# Fitting a minibinder to a ComK family protein

The surface to be covered on this ComK family protein from Exiguobacterium is one face of a helix, together with the loops beside it. Hydrophobic side chains lie exposed along the helix among acidic and basic ones. A 63-residue minibinder lays its β-strands against this face and reaches the edges with its loops.

Target sequence: MRHKITEETLALVPKYGPYGEPQTLLIQEQSEVVLEGHPIKLIEESCLYFGSSMRGRIEAARHILGPNRKTPVLIDWKAQTIFFPTTAKEKAECIWINFKQMKTVQKKGNTVQVEFQTGQRIDTDASAYSIERQRIKTLELAYEMQRRFQEERPMTFNKAR

Starting binder sequence: MYKEIFVIFLTRDGNIVRVTLRRVPESEVRRVLRRIRRRYRDYKVLVYRRENRRGYAVVIRER

The two are predicted to dock like this:
Amino acid sequence: MRHKITEETLALVPKYGPYGEPQTLLIQEQSEVVLEGHPIKLIEESCLYFGSSMRGRIEAARHILGPNRKTPVLIDWKAQTIFFPTTAKEKAECIWINFKQMKTVQKKGNTVQVEFQTGQRIDTDASAYSIERQRIKTLELAYEMQRRFQEERPMTFNKAR
Amino acid sequence: MYKEIFVIFLTRDGNIVRVTLRRVPESEVRRVLRRIRRRYRDYKVLVYRRENRRGYAVVIRER
Repeated sequence: MRHKITEETLALVPKYGPYGEPQTLLIQEQSEVVLEGHPIKLIEESCLYFGSSMRGRIEAARHILGPNRKTPVLIDWKAQTIFFPTTAKEKAECIWINFKQMKTVQKKGNTVQVEFQTGQRIDTDASAYSIERQRIKTLELAYEMQRRFQEERPMTFNKAR
Repeated sequence: MYKEIFVIFLTRDGNIVRVTLRRVPESEVRRVLRRIRRRYRDYKVLVYRRENRRGYAVVIRER
């Protein structure tokens, strides 16, 4: 059984099966499901489902945000479903977080805990500061994409000042 | 030259209330940031230099 990333998805957490096979814990508002493959494979598949490659979406986000590491990936334009990685997307420990589902992030002992709007929580090796910066960057992307959507209508004023 | 000031309003629980973007002349940036800090002195206000180097991000969170 395969679950697709939706607006109800909170996070993709890397897991490994008993023989070291890569898996993903797909955390949703009302369930958690373990799927085959690394989290990045699910992100790539979801991008294709919504009409374009992850590579193209990252390139577009970098055009908007400027050069950056750990680039957020827009999955669904209509729902503004955007996931940001907690570290370099190629790293095995990379977690993907839905920016709209995030509530808070706090250091708890030797780990950092992200709490979601549902009260569900995950631990990460990323710093709380780094997670907050990723959230801010993702909001910048969401804002610009929303602004461009609204520009489909004629404008009576210009942003030049 | 203009700088962008990206303002993010959060509830105490971290919910996104609104997001706004202002373009201000560079000469006015300090004044605008000072006004924001004064207006929201009862809030947790954090200012970040944006990664795109086009200005600042201001996170305003209810206490």

Every structure here, and every verdict on whether a change helps or harms binding, is computed rather than measured.

In the starting design, binder residues F6, I8, I16, V19, L21 and V59 cover a hydrophobic ridge formed by the target's I136, L139 and Y143. The binder's R50 and E51 form salt bridges with the target's E140 and K137, respectively. In what follows, residues numbered above 63 belong to the target, and all others to the binder. Each candidate is made from the best design so far, the incumbent, and compared with it.

## The hydrophobic ridge and its borders

Candidate 1 carries N15Q+L21K+N52Y, and the predicted effect on affinity is detrimental. In the incumbent, N15 hydrogen-bonds to the target's Q117, L21 rests on Y143, and N52 grazes L65. The candidate cannot be placed reliably on the target, so its contacts offer no explanation.

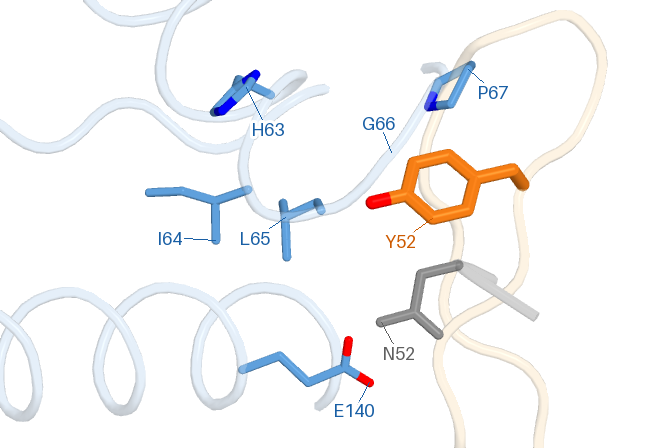
N52Y, overlaid on the earlier design's pose near target L65, G66 and P67, with the old side chain gray, the new one orange and target residues blue. These views use one predicted model apiece and draw its polar contacts as dashes; the text goes by what most predictions agree on, which may be fewer bonds.

Swap in Y2R+I16V+R54P, and candidate 2 is predicted to be a weaker binder. Of the original residues, only I16 is well engaged, against the target's F99 and L139; Y2 has no stable contact and R54 only brushes I64. Proline restricts the backbone and might distort its loop, but the modelled placement is again too uncertain to identify a cause.

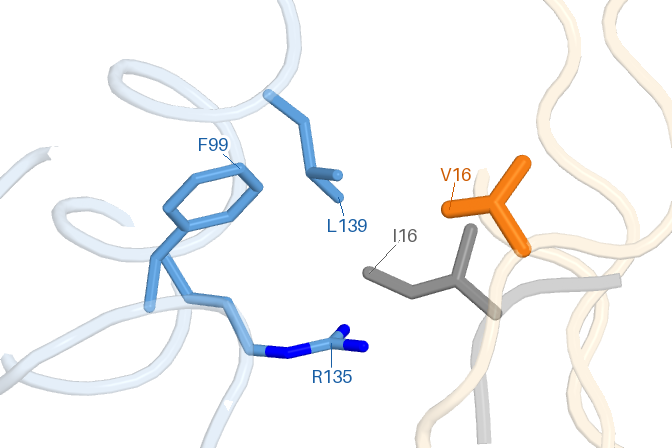
I16V beside target F99, R135 and L139.

Candidate 3 tries I16E+V19F+L21E, and modelled binding drops. F19 meets Y143 as valine did, but neither glutamate holds a contact with the target. F6 also leaves L139, while I8 leaves both I136 and L139. Burying a carboxylate against hydrophobic side chains is costly, which may explain this retreat from the ridge.

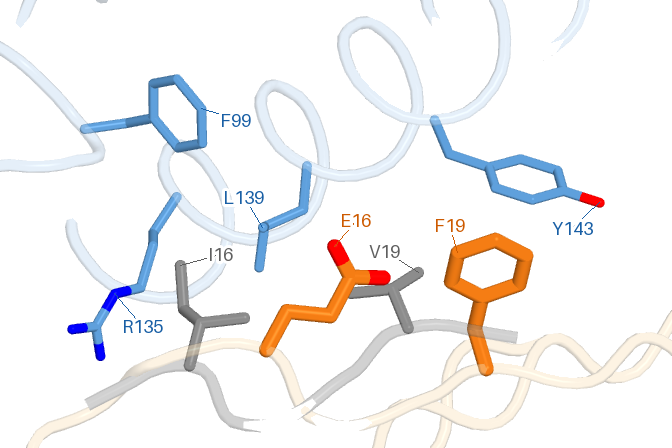
V19F and I16E with target F99, R135, L139 and Y143.

As a result of I8V+N15E+I16V, candidate 4 gains a great deal of predicted affinity. Valine keeps isoleucine's β-branching with one carbon fewer: V8 still sits on I136 and L139, while V16 keeps L139 and releases F99. E15 gives up the hydrogen bond to Q117. Elsewhere, F6 reaches I136, E51 reaches N68, L46 replaces Y48 against Y129, and R50 loses its packing against E140. Smaller side chains may let the sheet settle better, although no single change can be credited. This candidate becomes the incumbent.

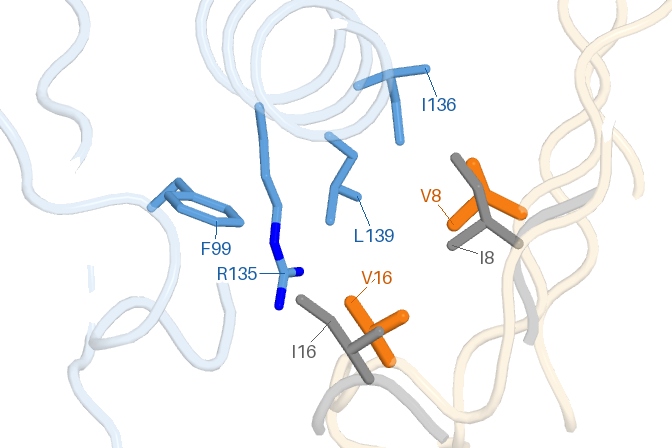
I16V and I8V with target F99, R135, I136 and L139.

Candidate 5, L10F+E15Q+L21K, gives a predicted affinity gain. Where L10 only skimmed R135, the larger F10 ring lies against R135, I136 and L139. Q15 replaces the glutamate's marginal contacts with hydrogen bonds to Q117 and N158. K21 preserves leucine's contact with Y143 and adds salt bridges to E140 and E144, as suits a hydrocarbon stem with a positive tip. Some peripheral contacts, including L46 with Y129, disappear.

All three changes are carried forward into the new incumbent. Q15 and K21 also appeared in candidate 1, so that loss may reflect N52Y or the different surrounding sequence.

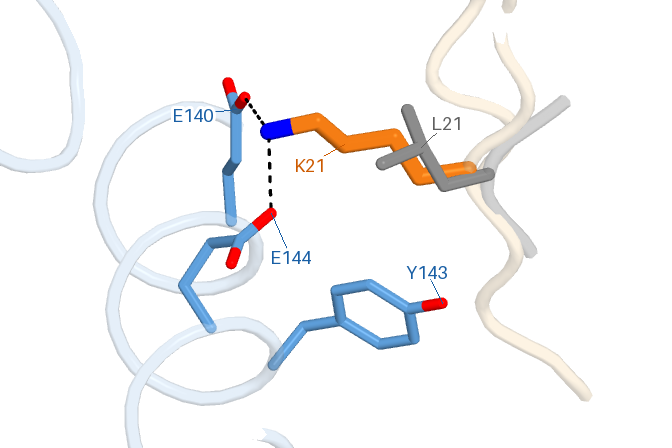
L21K beside target E140, Y143 and E144.

## The second strand and target Y143

According to the model, Q15N+K21T+L46Y in candidate 6 likely diminishes binding greatly. T21 still touches Y143 but cannot form lysine's salt bridges. N15, a methylene shorter than glutamine, keeps Q117 and loses N158, and neighboring V16 lets go of F157 and N158. Y46 finds no lasting partner. Lost charge and lost reach are both plausible causes.

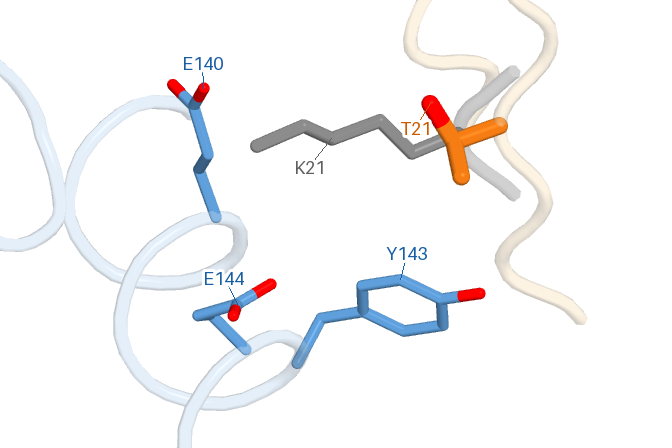
K21T beside target E140, Y143 and E144.

For candidate 7, D13K+V19R+N52G, the expected effect on affinity is strongly detrimental. R19 stays on Y143 and hydrogen-bonds to the backbone of L139, but gives up valine's contact with F157 and brings a charge onto the ridge. G52 loses asparagine's contacts with L65 and G66, while position 13 remains marginal. With Q15 also parting from N158, the new bond appears to be poor compensation.

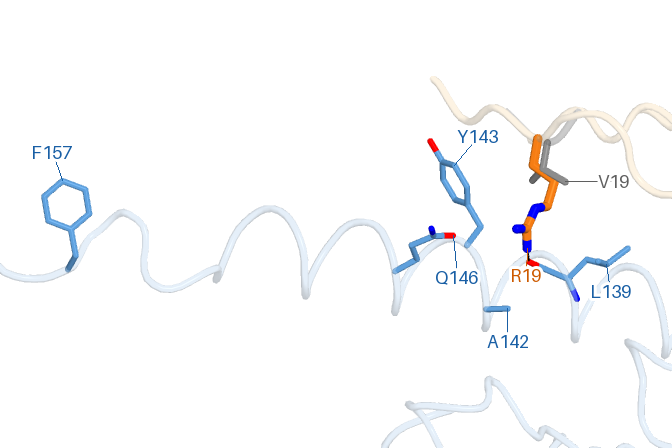
V19R among target L139, Y143 and F157.

## The flanking loops

With V16T+Y48H+E51W swapped in, candidate 8 ends up a far weaker binder in the model. The incumbent's E51 lies against N68, hydrogen-bonds to the backbone of R69 and pairs with K137. Tryptophan packs broadly there and bonds to the backbone of L65, but loses the R69 bond and the salt bridge. The more polar T16 leaves L139, and H48 touches Y129 in place of R133. Added bulk seems not to make up for these losses.

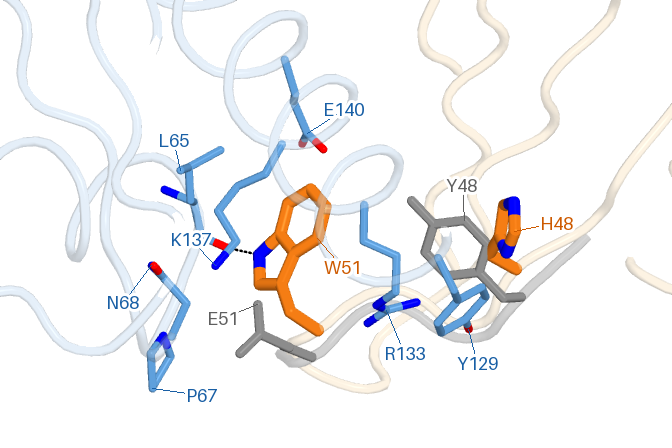
E51W and Y48H with target N68, Y129, R133 and K137.

Candidate 9 tries D13Q+G14Q+Q15H, and computed binding falls steeply. Q13 stays peripheral. Q14 retains the backbone hydrogen bond to R135 and adds contacts with K103 and T104, while H15 holds Q117 but loses N158. That loss may matter, as may replacing glycine, which allows loop conformations that strain other residues.

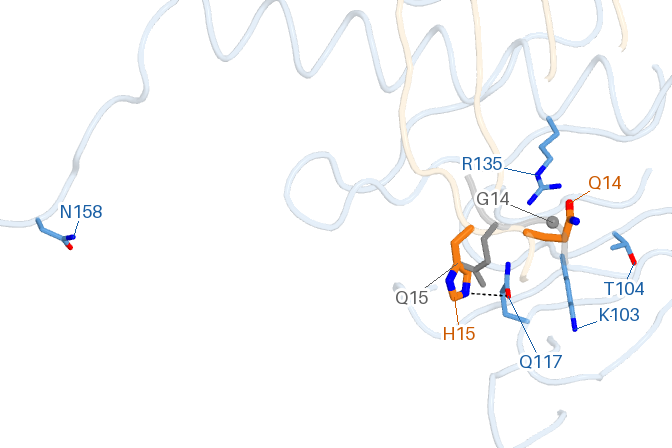
G14Q and Q15H with target K103, T104, Q117, R135 and N158.

As a result of V8I+L46R+E51I, candidate 10 loses much predicted affinity. I51 keeps N68 but has no polar group for R69 or K137, and R46 makes no sustained contact. I8 touches the same residues as valine, yet F6 and F10 both come off I136. Crowding on the ridge and the missing carboxylate could each contribute.

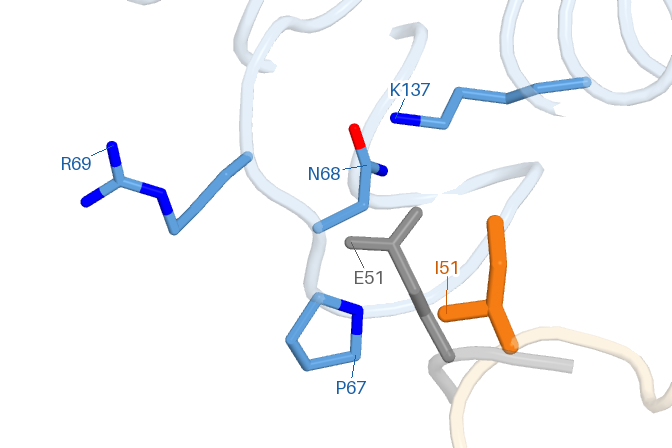
E51I beside target N68, R69 and K137.

## The first strand's aromatic contacts

Candidate 11, F10R+K21A+D42R, shows a large predicted affinity loss. R10 forms a salt bridge with E132, but abandons the ring's packing and sits near the like-charged R135. A21 keeps Y143 without the salt bridges to E140 and E144. Position 42 is unengaged before and after, so the other changes are the likelier causes.

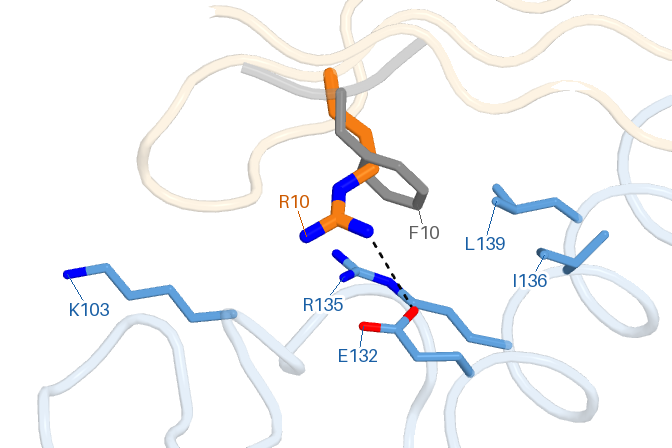
F10R among target E132, R135, I136 and L139.

The model suggests that F6L+V19Y+E51Q, candidate 12, weakens binding severely. F6 spans I136, L139, E140 and Y143, whereas leucine retains only E140. Y19 picks up L139 and E140 but loses F157. Q51, nearly glutamate's shape but neutral, no longer pairs with K137 and bonds to the backbone of L65 instead of R69. Both ring coverage and charge may matter here.

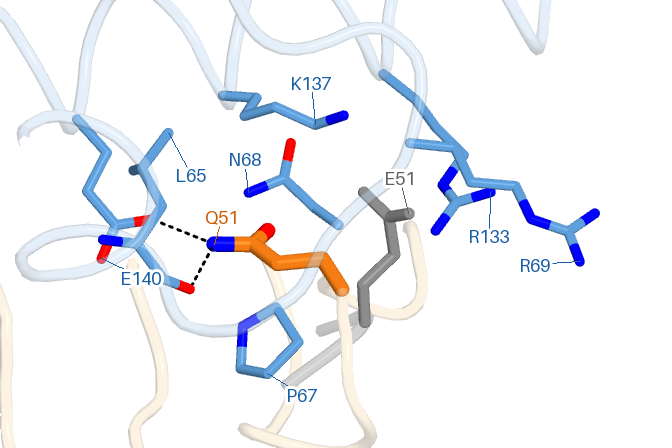
E51Q near target L65, N68, R69 and K137.

## The rim around target K137 and K103

The computed effect of V16Q+R49T+E51L, candidate 13, is strongly detrimental. T49 makes a backbone hydrogen bond to R133 that the incumbent lacks, though R49 makes it in several other designs. L51 keeps only N68, and Q16 keeps L139 while losing F157 and N158. The binder appears to loosen its hold on the target's loops at both sites.

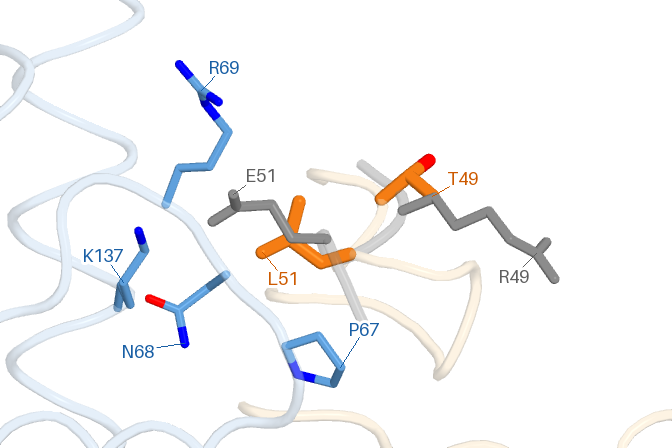
E51L and R49T with target N68, R69 and K137.

Put in V8S+G14S+E51K, and candidate 14 is expected to bind far more weakly. The small, polar S8 scarcely reaches I136 and L139. K51 loses all of glutamate's contacts, plausibly through repulsion by K137, and adjacent N52 detaches from L65 and G66. S14 keeps the bond to R135 and adds one to the backbone of K103, without rescuing the combination.

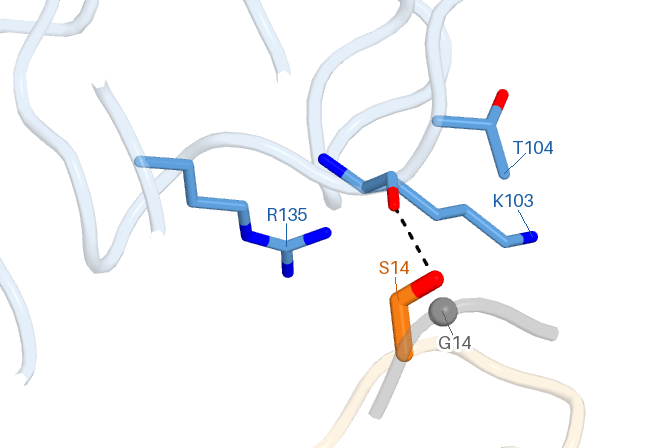
G14S beside target K103, T104 and R135.

## The helix face from I136 to E144

Candidate 15 tries D13N+K21A+A57L, and binding drops sharply in the model. N13 is as marginal as aspartate was, and A21 again forfeits the salt bridges. L57 gains a firmer contact with I136 than alanine had, but F6 and V8 lose theirs. The larger side chain may simply displace its neighbors.

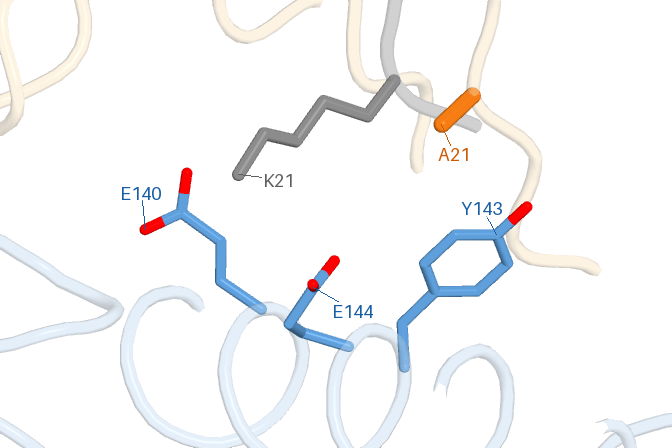
K21A beside target E140, Y143 and E144.

With F10L+V16I+K21T, candidate 16 gives up a large amount of predicted affinity. L10 merely grazes R135 where the ring covered the ridge. I16 keeps L139 and gains R135 at the expense of F157 and N158, and T21 retains only Y143. Each change removes contacts, so their shares of the loss cannot be separated.

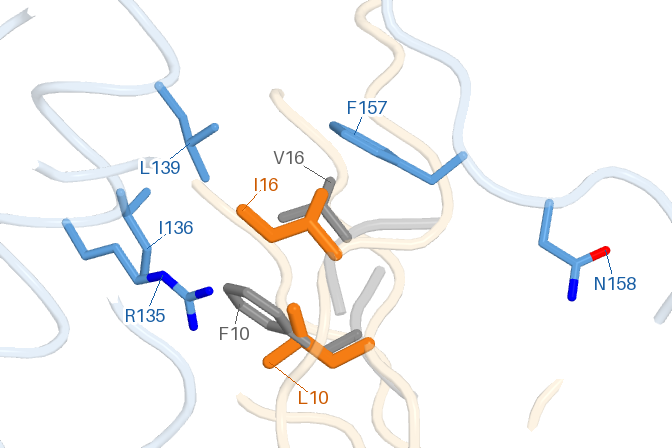
V16I and F10L with target R135, I136, L139, F157 and N158.

## The interface as a whole

The best design overall is candidate 5. It differs from the start by I8V+L10F+N15Q+I16V+L21K and is predicted to bind far better, with a confidently modelled interface.

Final binder sequence: MYKEIFVVFFTRDGQVVRVTKRRVPESEVRRVLRRIRRRYRDYKVLVYRRENRRGYAVVIRER

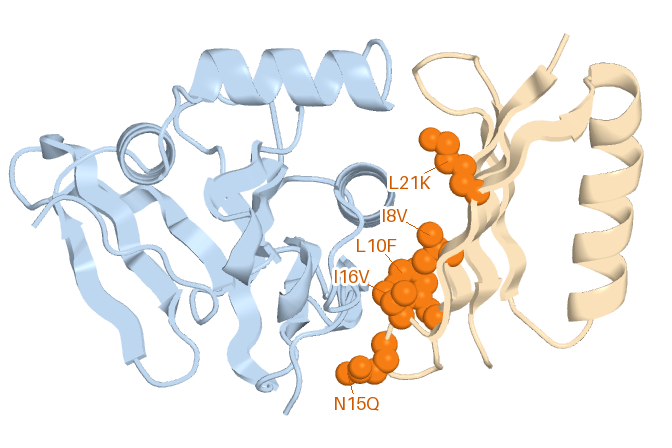
The final complex, with the target pale blue, the binder pale orange and side chains that differ from the start as orange spheres.

Because changes always came in groups, preferences at single positions are inferences. Over the target's I136, L139 and Y143, the predictions favor aromatic rings at binder positions 6 and 10, with compact valines at 8, 16 and 19. Around that core they favor complementary charges: lysine at 21 for E140 and E144, and glutamate at 51 for K137 and the backbone of R69. In the loop facing Q117 and N158, they favor glycine at 14 and the reach of glutamine at 15.

The same predictions argue against charged or polar replacements in the hydrophobic core, smaller side chains in place of the rings, extra bulk near I136, and removal of the charge at 21 or 51. A new contact is best weighed against the ones it displaces.